# Reading the interface of a minibinder for an acetyl-CoA hydrolase/transferase domain

The target is an acetyl-CoA hydrolase/transferase C-terminal domain-containing protein, and the binder has 84 residues.

Target sequence: MPRTHGDTAIHISQIDCMVEVKDRDVHAKPNDRPPTEVEKTIGKLIAENLVDDGATLQLGIGTLPDITLAAMKNHKDLGIHSEAVVDGVIDLIEAGAITGLKKSILPGKIVTSYAYGTKRFYELIDDNPLFHFESSEFTNHHEVIRSNSKMTAINACLEIDLTGQIASESIGDVFYSGFGGQVDFVTASASAYDGQGKAIIVLPSRTSKGKPKIVPMLPQRDIQKIMQTELIGHFQGAGVVTTRGHTHYVVTEYGIANLFGKSVRRRAYELIRLAHPYDREHLEKAAFERFHCMPSQD

Starting binder: SKGEVFLLIRRRRRYYKVIVNIDGVIYQLFVRRVGDRVEPLGLIDGRGEPSDDREDLDALARSMGFRDVDEFFELLNEILEAMS

The site includes the target's strand from D16 to V21, which pairs with the binder's first strand, along with nearby loops and helices. All structures and binding outcomes here are computed, not measured in the lab. Each mutant is compared with the parent sequence, the best design so far.

## 1. Position 79

Does I to V at position 79 cost affinity for the target?

Result: No, predicted affinity is preserved. Both side chains pack against target V19 from the binder's second helix, so the extra carbon of isoleucine seems dispensable. The parent sequence stays.

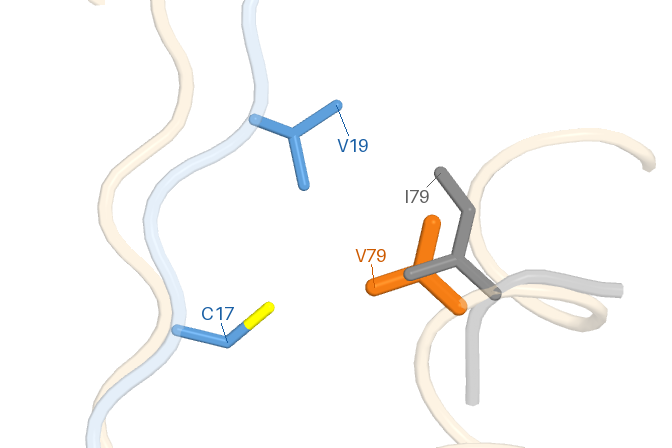
I to V at position 79 near target C17 and V19, with the old side chain gray, the new one orange and target residues blue. Dashes in these pictures mark polar contacts in a single prediction; the text counts only contacts that most of the models share.

## 2. Position 47

Is R to Y at position 47 an improvement or a regression?

Result: Neither; it is predicted to perform on par and is not kept. This loop residue gives up a salt bridge to target E39, still touches target N31 and adds packing on target R33, perhaps an even trade.

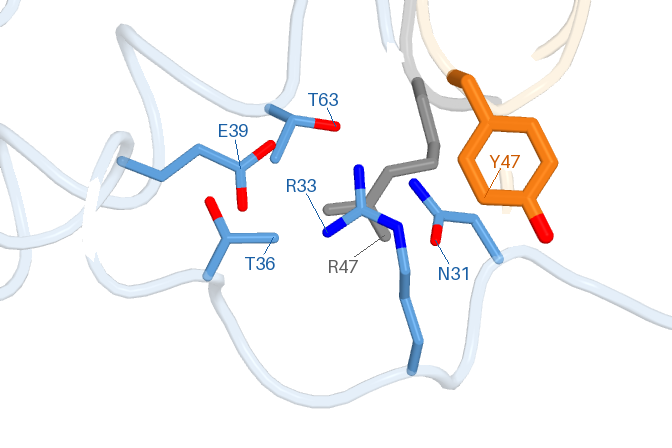
R to Y at position 47 near target N31, R33 and E39.

## 3. Positions 44 and 64

How do I to K at position 44 and M to E at position 64 affect the binder?

Result: The mutant probably falls far below the parent sequence and is dropped. In the parent, I44 packs on target E169 and M64 grazes target R24 to V26. Charging two hydrophobic positions may disturb the fold or interface, but the mutant's placement is too uncertain to tell.

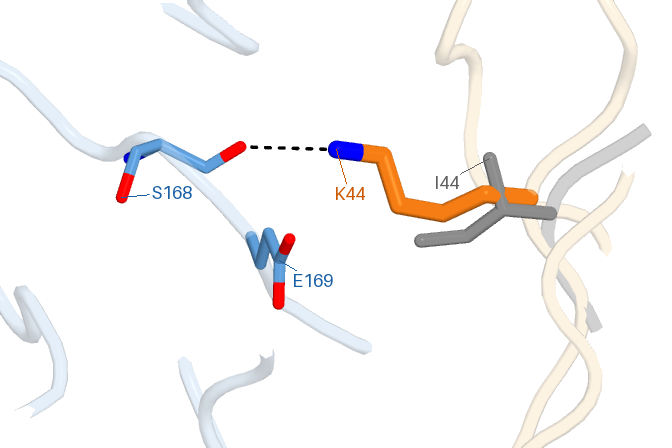
I to K at position 44 near target S168 and E169.

## 4. Positions 23 and 47

Would D to Y at position 23 and R to Q at position 47 make the binder better?

Result: Probably not; it looks unchanged and is set aside. Binder Y23 keeps contact with target K29 and adds target V26, while Q47 only brushes the target. Again the bridge to target E39 appears expendable.

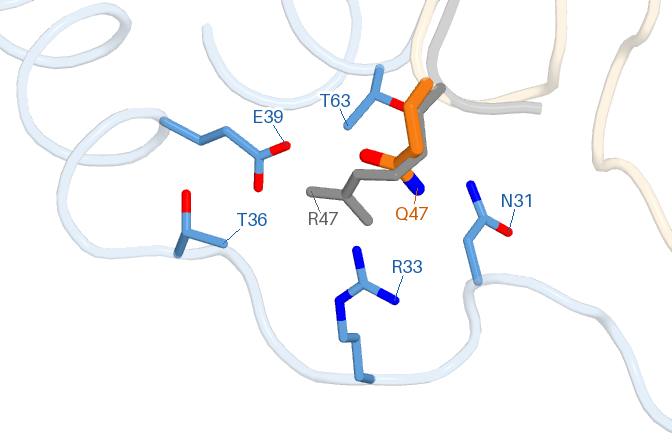
R to Q at position 47 near target N31, R33 and E39.

## 5. Positions 28 and 30

Are Q to E at position 28 and F to V at position 30 predicted to improve on the parent sequence?

Result: No, the two designs are roughly equal, and the parent stays. The binder shifts, with position 30 on its third strand trading target I223 and M227 for Y176 and S177. Position 28 makes little contact either way.

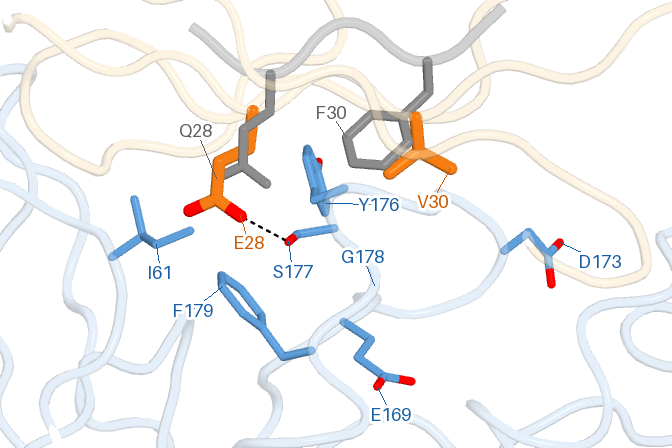
Q to E at position 28 and F to V at position 30 near target I61, Y176 and S177.

## 6. Positions 6 and 8

Will the target be bound less tightly after F to R at position 6 and L to F at position 8?

Result: No, it is predicted to be bound far more tightly, and this mutant becomes the parent sequence. The binder repositions. Its R6 forms a salt bridge with target E20, which phenylalanine could only pack against. F8 keeps leucine's contacts with target M18 and Y116 and reaches target Y122, previously touched by F6. Charge pairing and aromatic packing may both help, though their shares are unknown.

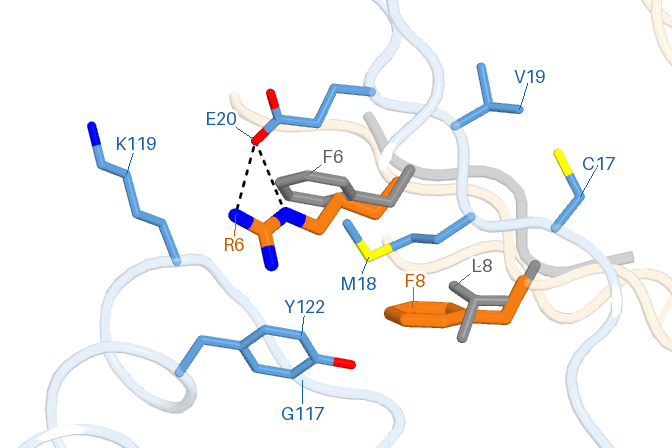
F to R at position 6 and L to F at position 8 near target M18, E20 and Y122.

## 7. Positions 8 and 10

Do F to Q at position 8 and R to N at position 10 cost affinity?

Result: Yes, predicted affinity falls, so the parent stays. Binder Q8 hydrogen-bonds to target Y116 but loses target Y122. The short N10 gives up arginine's salt bridge to target E83 and hydrogen bonds to target Y114 and Y116. Either loss could matter.

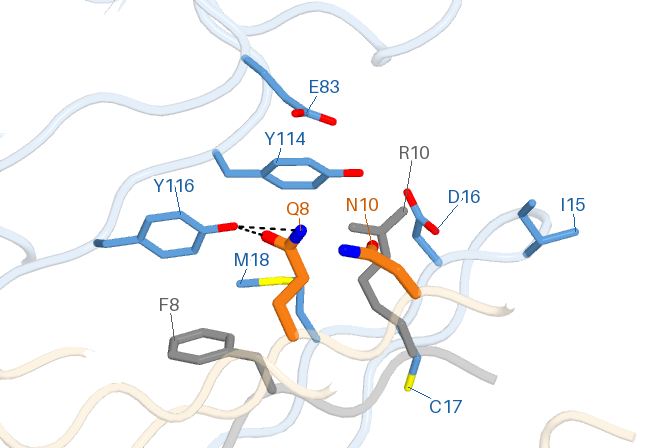
F to Q at position 8 and R to N at position 10 near target E83, Y114 and Y116.

## 8. Positions 7 and 14

Is combining L to V at position 7 with R to Q at position 14 an improvement or a regression?

Result: Neither; it is modelled as on par and is not kept. Binder V7 loses packing on target V19 and V21 but retains the backbone hydrogen bond to V19, which may matter more. Position 14 has little contact before or after.

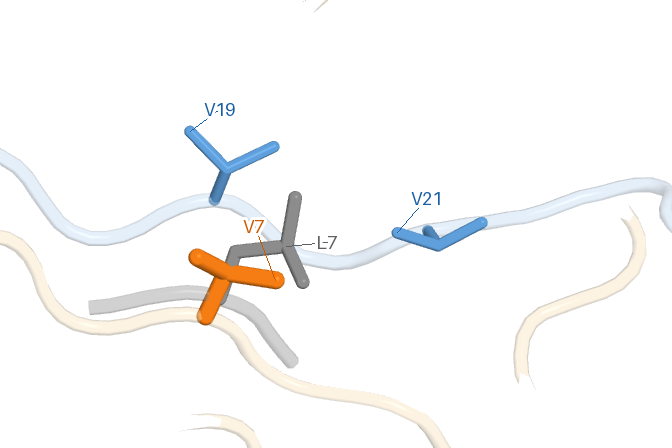
L to V at position 7 near target V19 and V21.

## 9. Positions 10 and 47

How do R to Q at position 10 and R to E at position 47 affect the binder?

Result: The mutant probably underperforms and is dropped. Binder Q10 keeps a hydrogen bond to target Y116 but loses target E83 and Y114. E47 switches its salt bridge from target E39 to R33. Position 47 tolerates earlier substitutions, so losing R10 is the likelier cause.

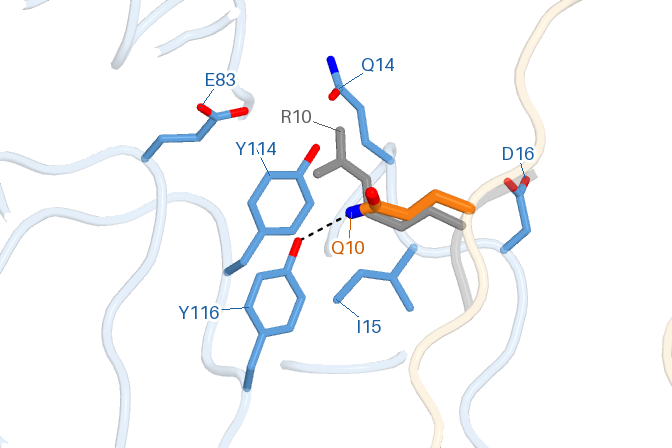
R to Q at position 10 near target E83, Y114 and Y116.

## 10. Positions 4 and 14

Would E to F at position 4 and R to N at position 14 make the binder better?

Result: Probably not; it looks worse, and the parent stays. Binder F4 still packs on target T118 and K119 but loses glutamate's hydrogen bond to the K119 backbone. That loss is a plausible cause, as position 14 has no stable contact in either design.

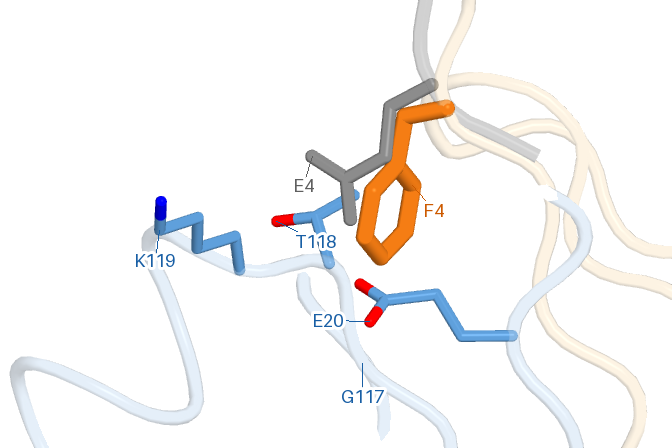
E to F at position 4 near target T118 and K119.

## 11. Position 48

Is G to F at position 48 predicted to improve on the parent sequence?

Result: No, it is a large step backward and is not kept. Glycine only grazes target L158, whereas the ring packs on target G62 and A156. Meanwhile, binder E4 and R6 lose contacts with target K119. With R47 beside it, the loop may be unable to seat the ring without disturbing the wider interface.

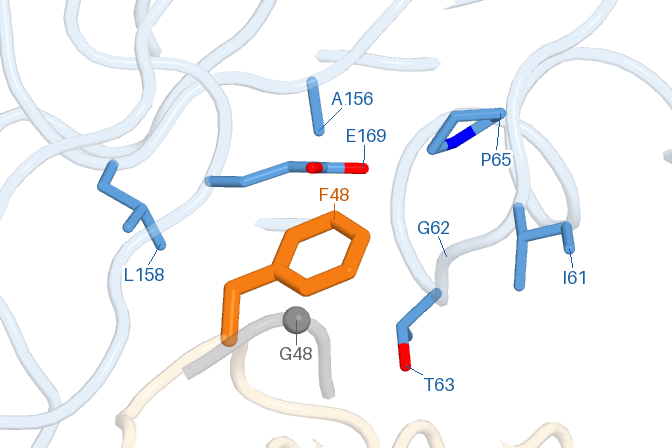
G to F at position 48 near target G62, A156 and L158.

## 12. Position 71

Will the target be bound less tightly after E to Q at position 71?

Result: No, predicted binding is equally tight, and the parent stays. Removing this helix residue's charge breaks a salt bridge to target R24, which apparently contributes little.

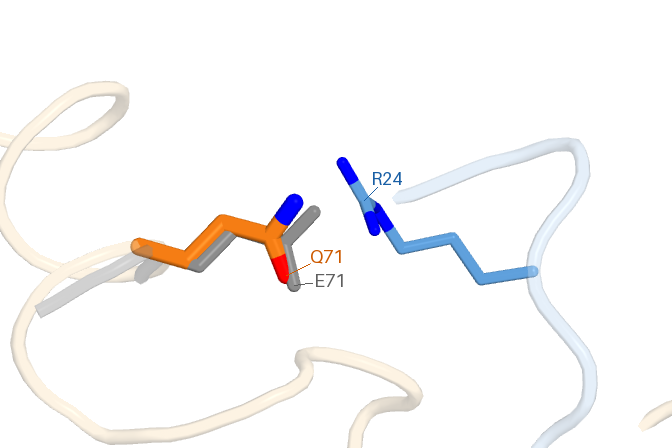
E to Q at position 71 near target R24.

## 13. Positions 2 and 8

Do K to R at position 2 and F to L at position 8 cost affinity?

Result: Yes, predicted affinity is lost, and the mutant is dropped. Binder R2 gains a salt bridge to target D23, but L8 loses target Y122. The binder shifts, and its R10 separates from target E83. The ring at position 8 may help hold this strand in place.

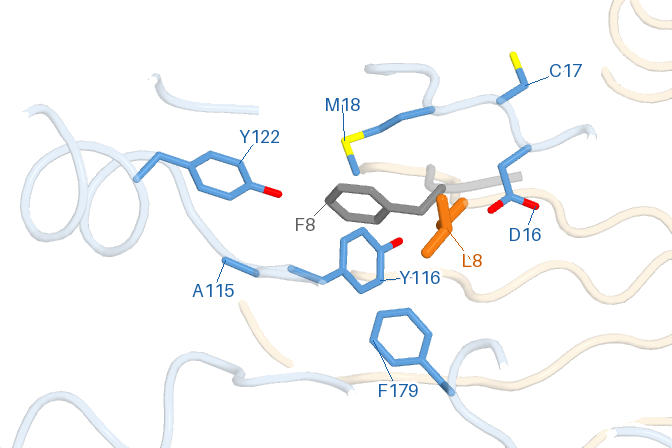
F to L at position 8 near target M18, Y116 and Y122.

## 14. Positions 2 and 63

Is combining K to R at position 2 with S to A at position 63 an improvement or a regression?

Result: Neither; it is predicted to be on par and is not kept. Binder A63 still packs on target P30, though the backbone hydrogen bond to target H27 disappears. R2 makes only glancing contact. Its tolerance here points toward position 8 as the previous mutant's problem.

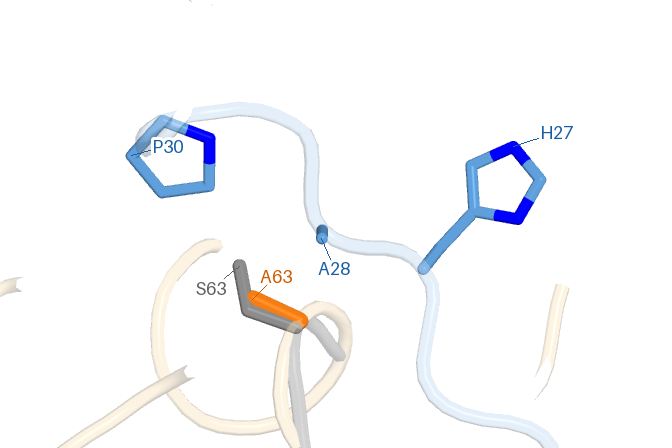
S to A at position 63 near target H27 and P30.

## 15. Positions 47 and 48

How do R to Y at position 47 and G to F at position 48 together affect the binder?

Result: The mutant probably outperforms the parent sequence and replaces it. Binder Y47 trades the salt bridge to target E39 for packing and hydrogen bonds to the backbone of target N31 and R33. F48 lies against target I61, G62 and A156 to L158, and its backbone hydrogen-bonds to target K213.

F48 alone is strongly unfavorable, and Y47 alone is neutral in the starting design. The tyrosine may therefore position the loop so that the neighboring ring fits.

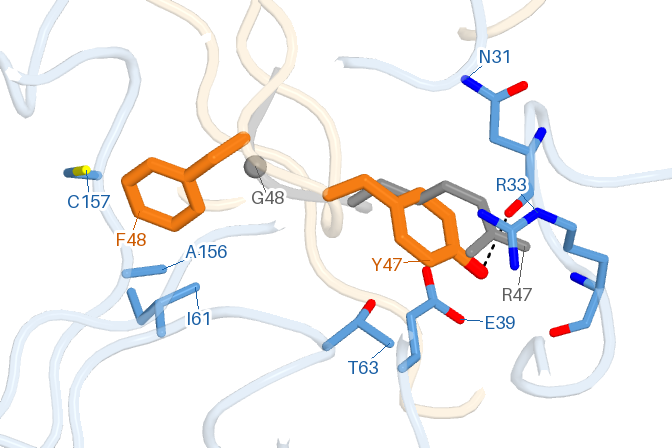
R to Y at position 47 and G to F at position 48 near target N31, R33, I61 and A156.

## 16. Positions 14 and 45

Would R to P at position 14 and D to T at position 45 make the binder better?

Result: Probably not; it looks unchanged, and the parent stays. Binder R14's light contact and D45's hydrogen bond to target N31 both disappear, suggesting that neither is essential.

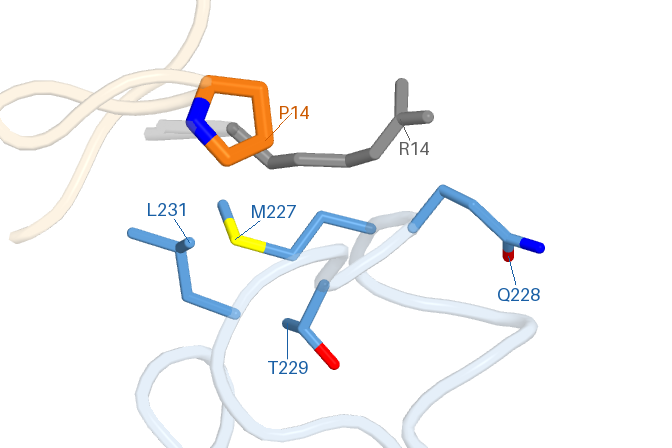
R to P at position 14 near target T229 and L231.

## 17. Position 46

Is G to P at position 46 predicted to improve on the parent sequence?

Result: Yes, it is an improvement and is kept. Proline preserves the backbone hydrogen bonding to target T63 and adds packing on target N31, which binder Y27 now also hydrogen-bonds to. Its rigid ring may steady the loop carrying Y47 and F48.

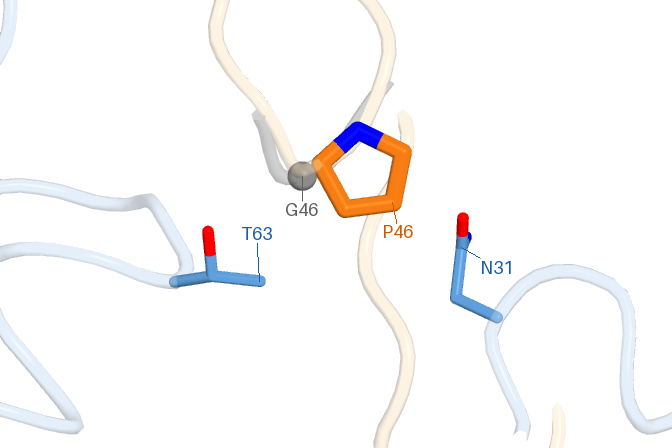
G to P at position 46 near target N31 and T63.

## The final design

The best design carries R6, F8, P46, Y47 and F48. It is predicted to bind far better than the start, with a confidently modelled interface.

Final binder: SKGEVRLFIRRRRRYYKVIVNIDGVIYQLFVRRVGDRVEPLGLIDPYFEPSDDREDLDALARSMGFRDVDEFFELLNEILEAMS

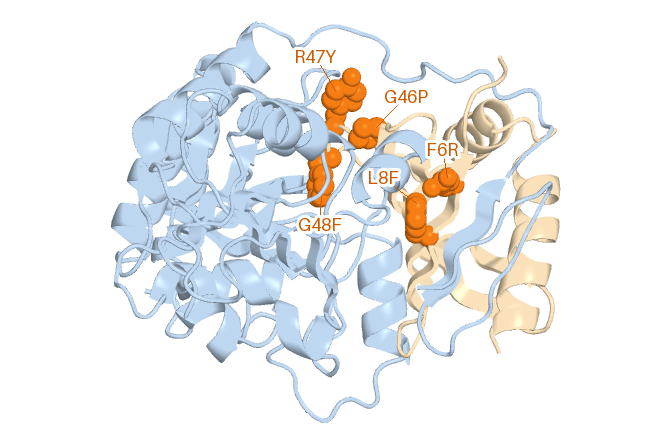
The final complex, with the target pale blue, the binder pale orange and side chains that differ from the start as orange spheres.

## What does this target want from a binder?

The predictions favor a binder strand paired with target C17 to V21. Along it, they favor arginine at position 6 beside target E20, an aromatic ring at 8 against target M18, Y116 and Y122, and arginine at 10 reaching target E83. Glutamate at 4 also seems useful. These preferences all come from paired mutations, so individual roles remain inferred.

At a second patch, they favor a rigid, aromatic binder loop: P46 by target T63, Y47 against target N31 and R33, and F48 against target A156 to L158. Binder positions 7, 14, 71 and 79 appear tolerant of the changes tried.

The predictions argue against shrinking the side chains at binder positions 8 and 10, charging 44 and 64 together, and placing phenylalanine at 48 while arginine remains at 47.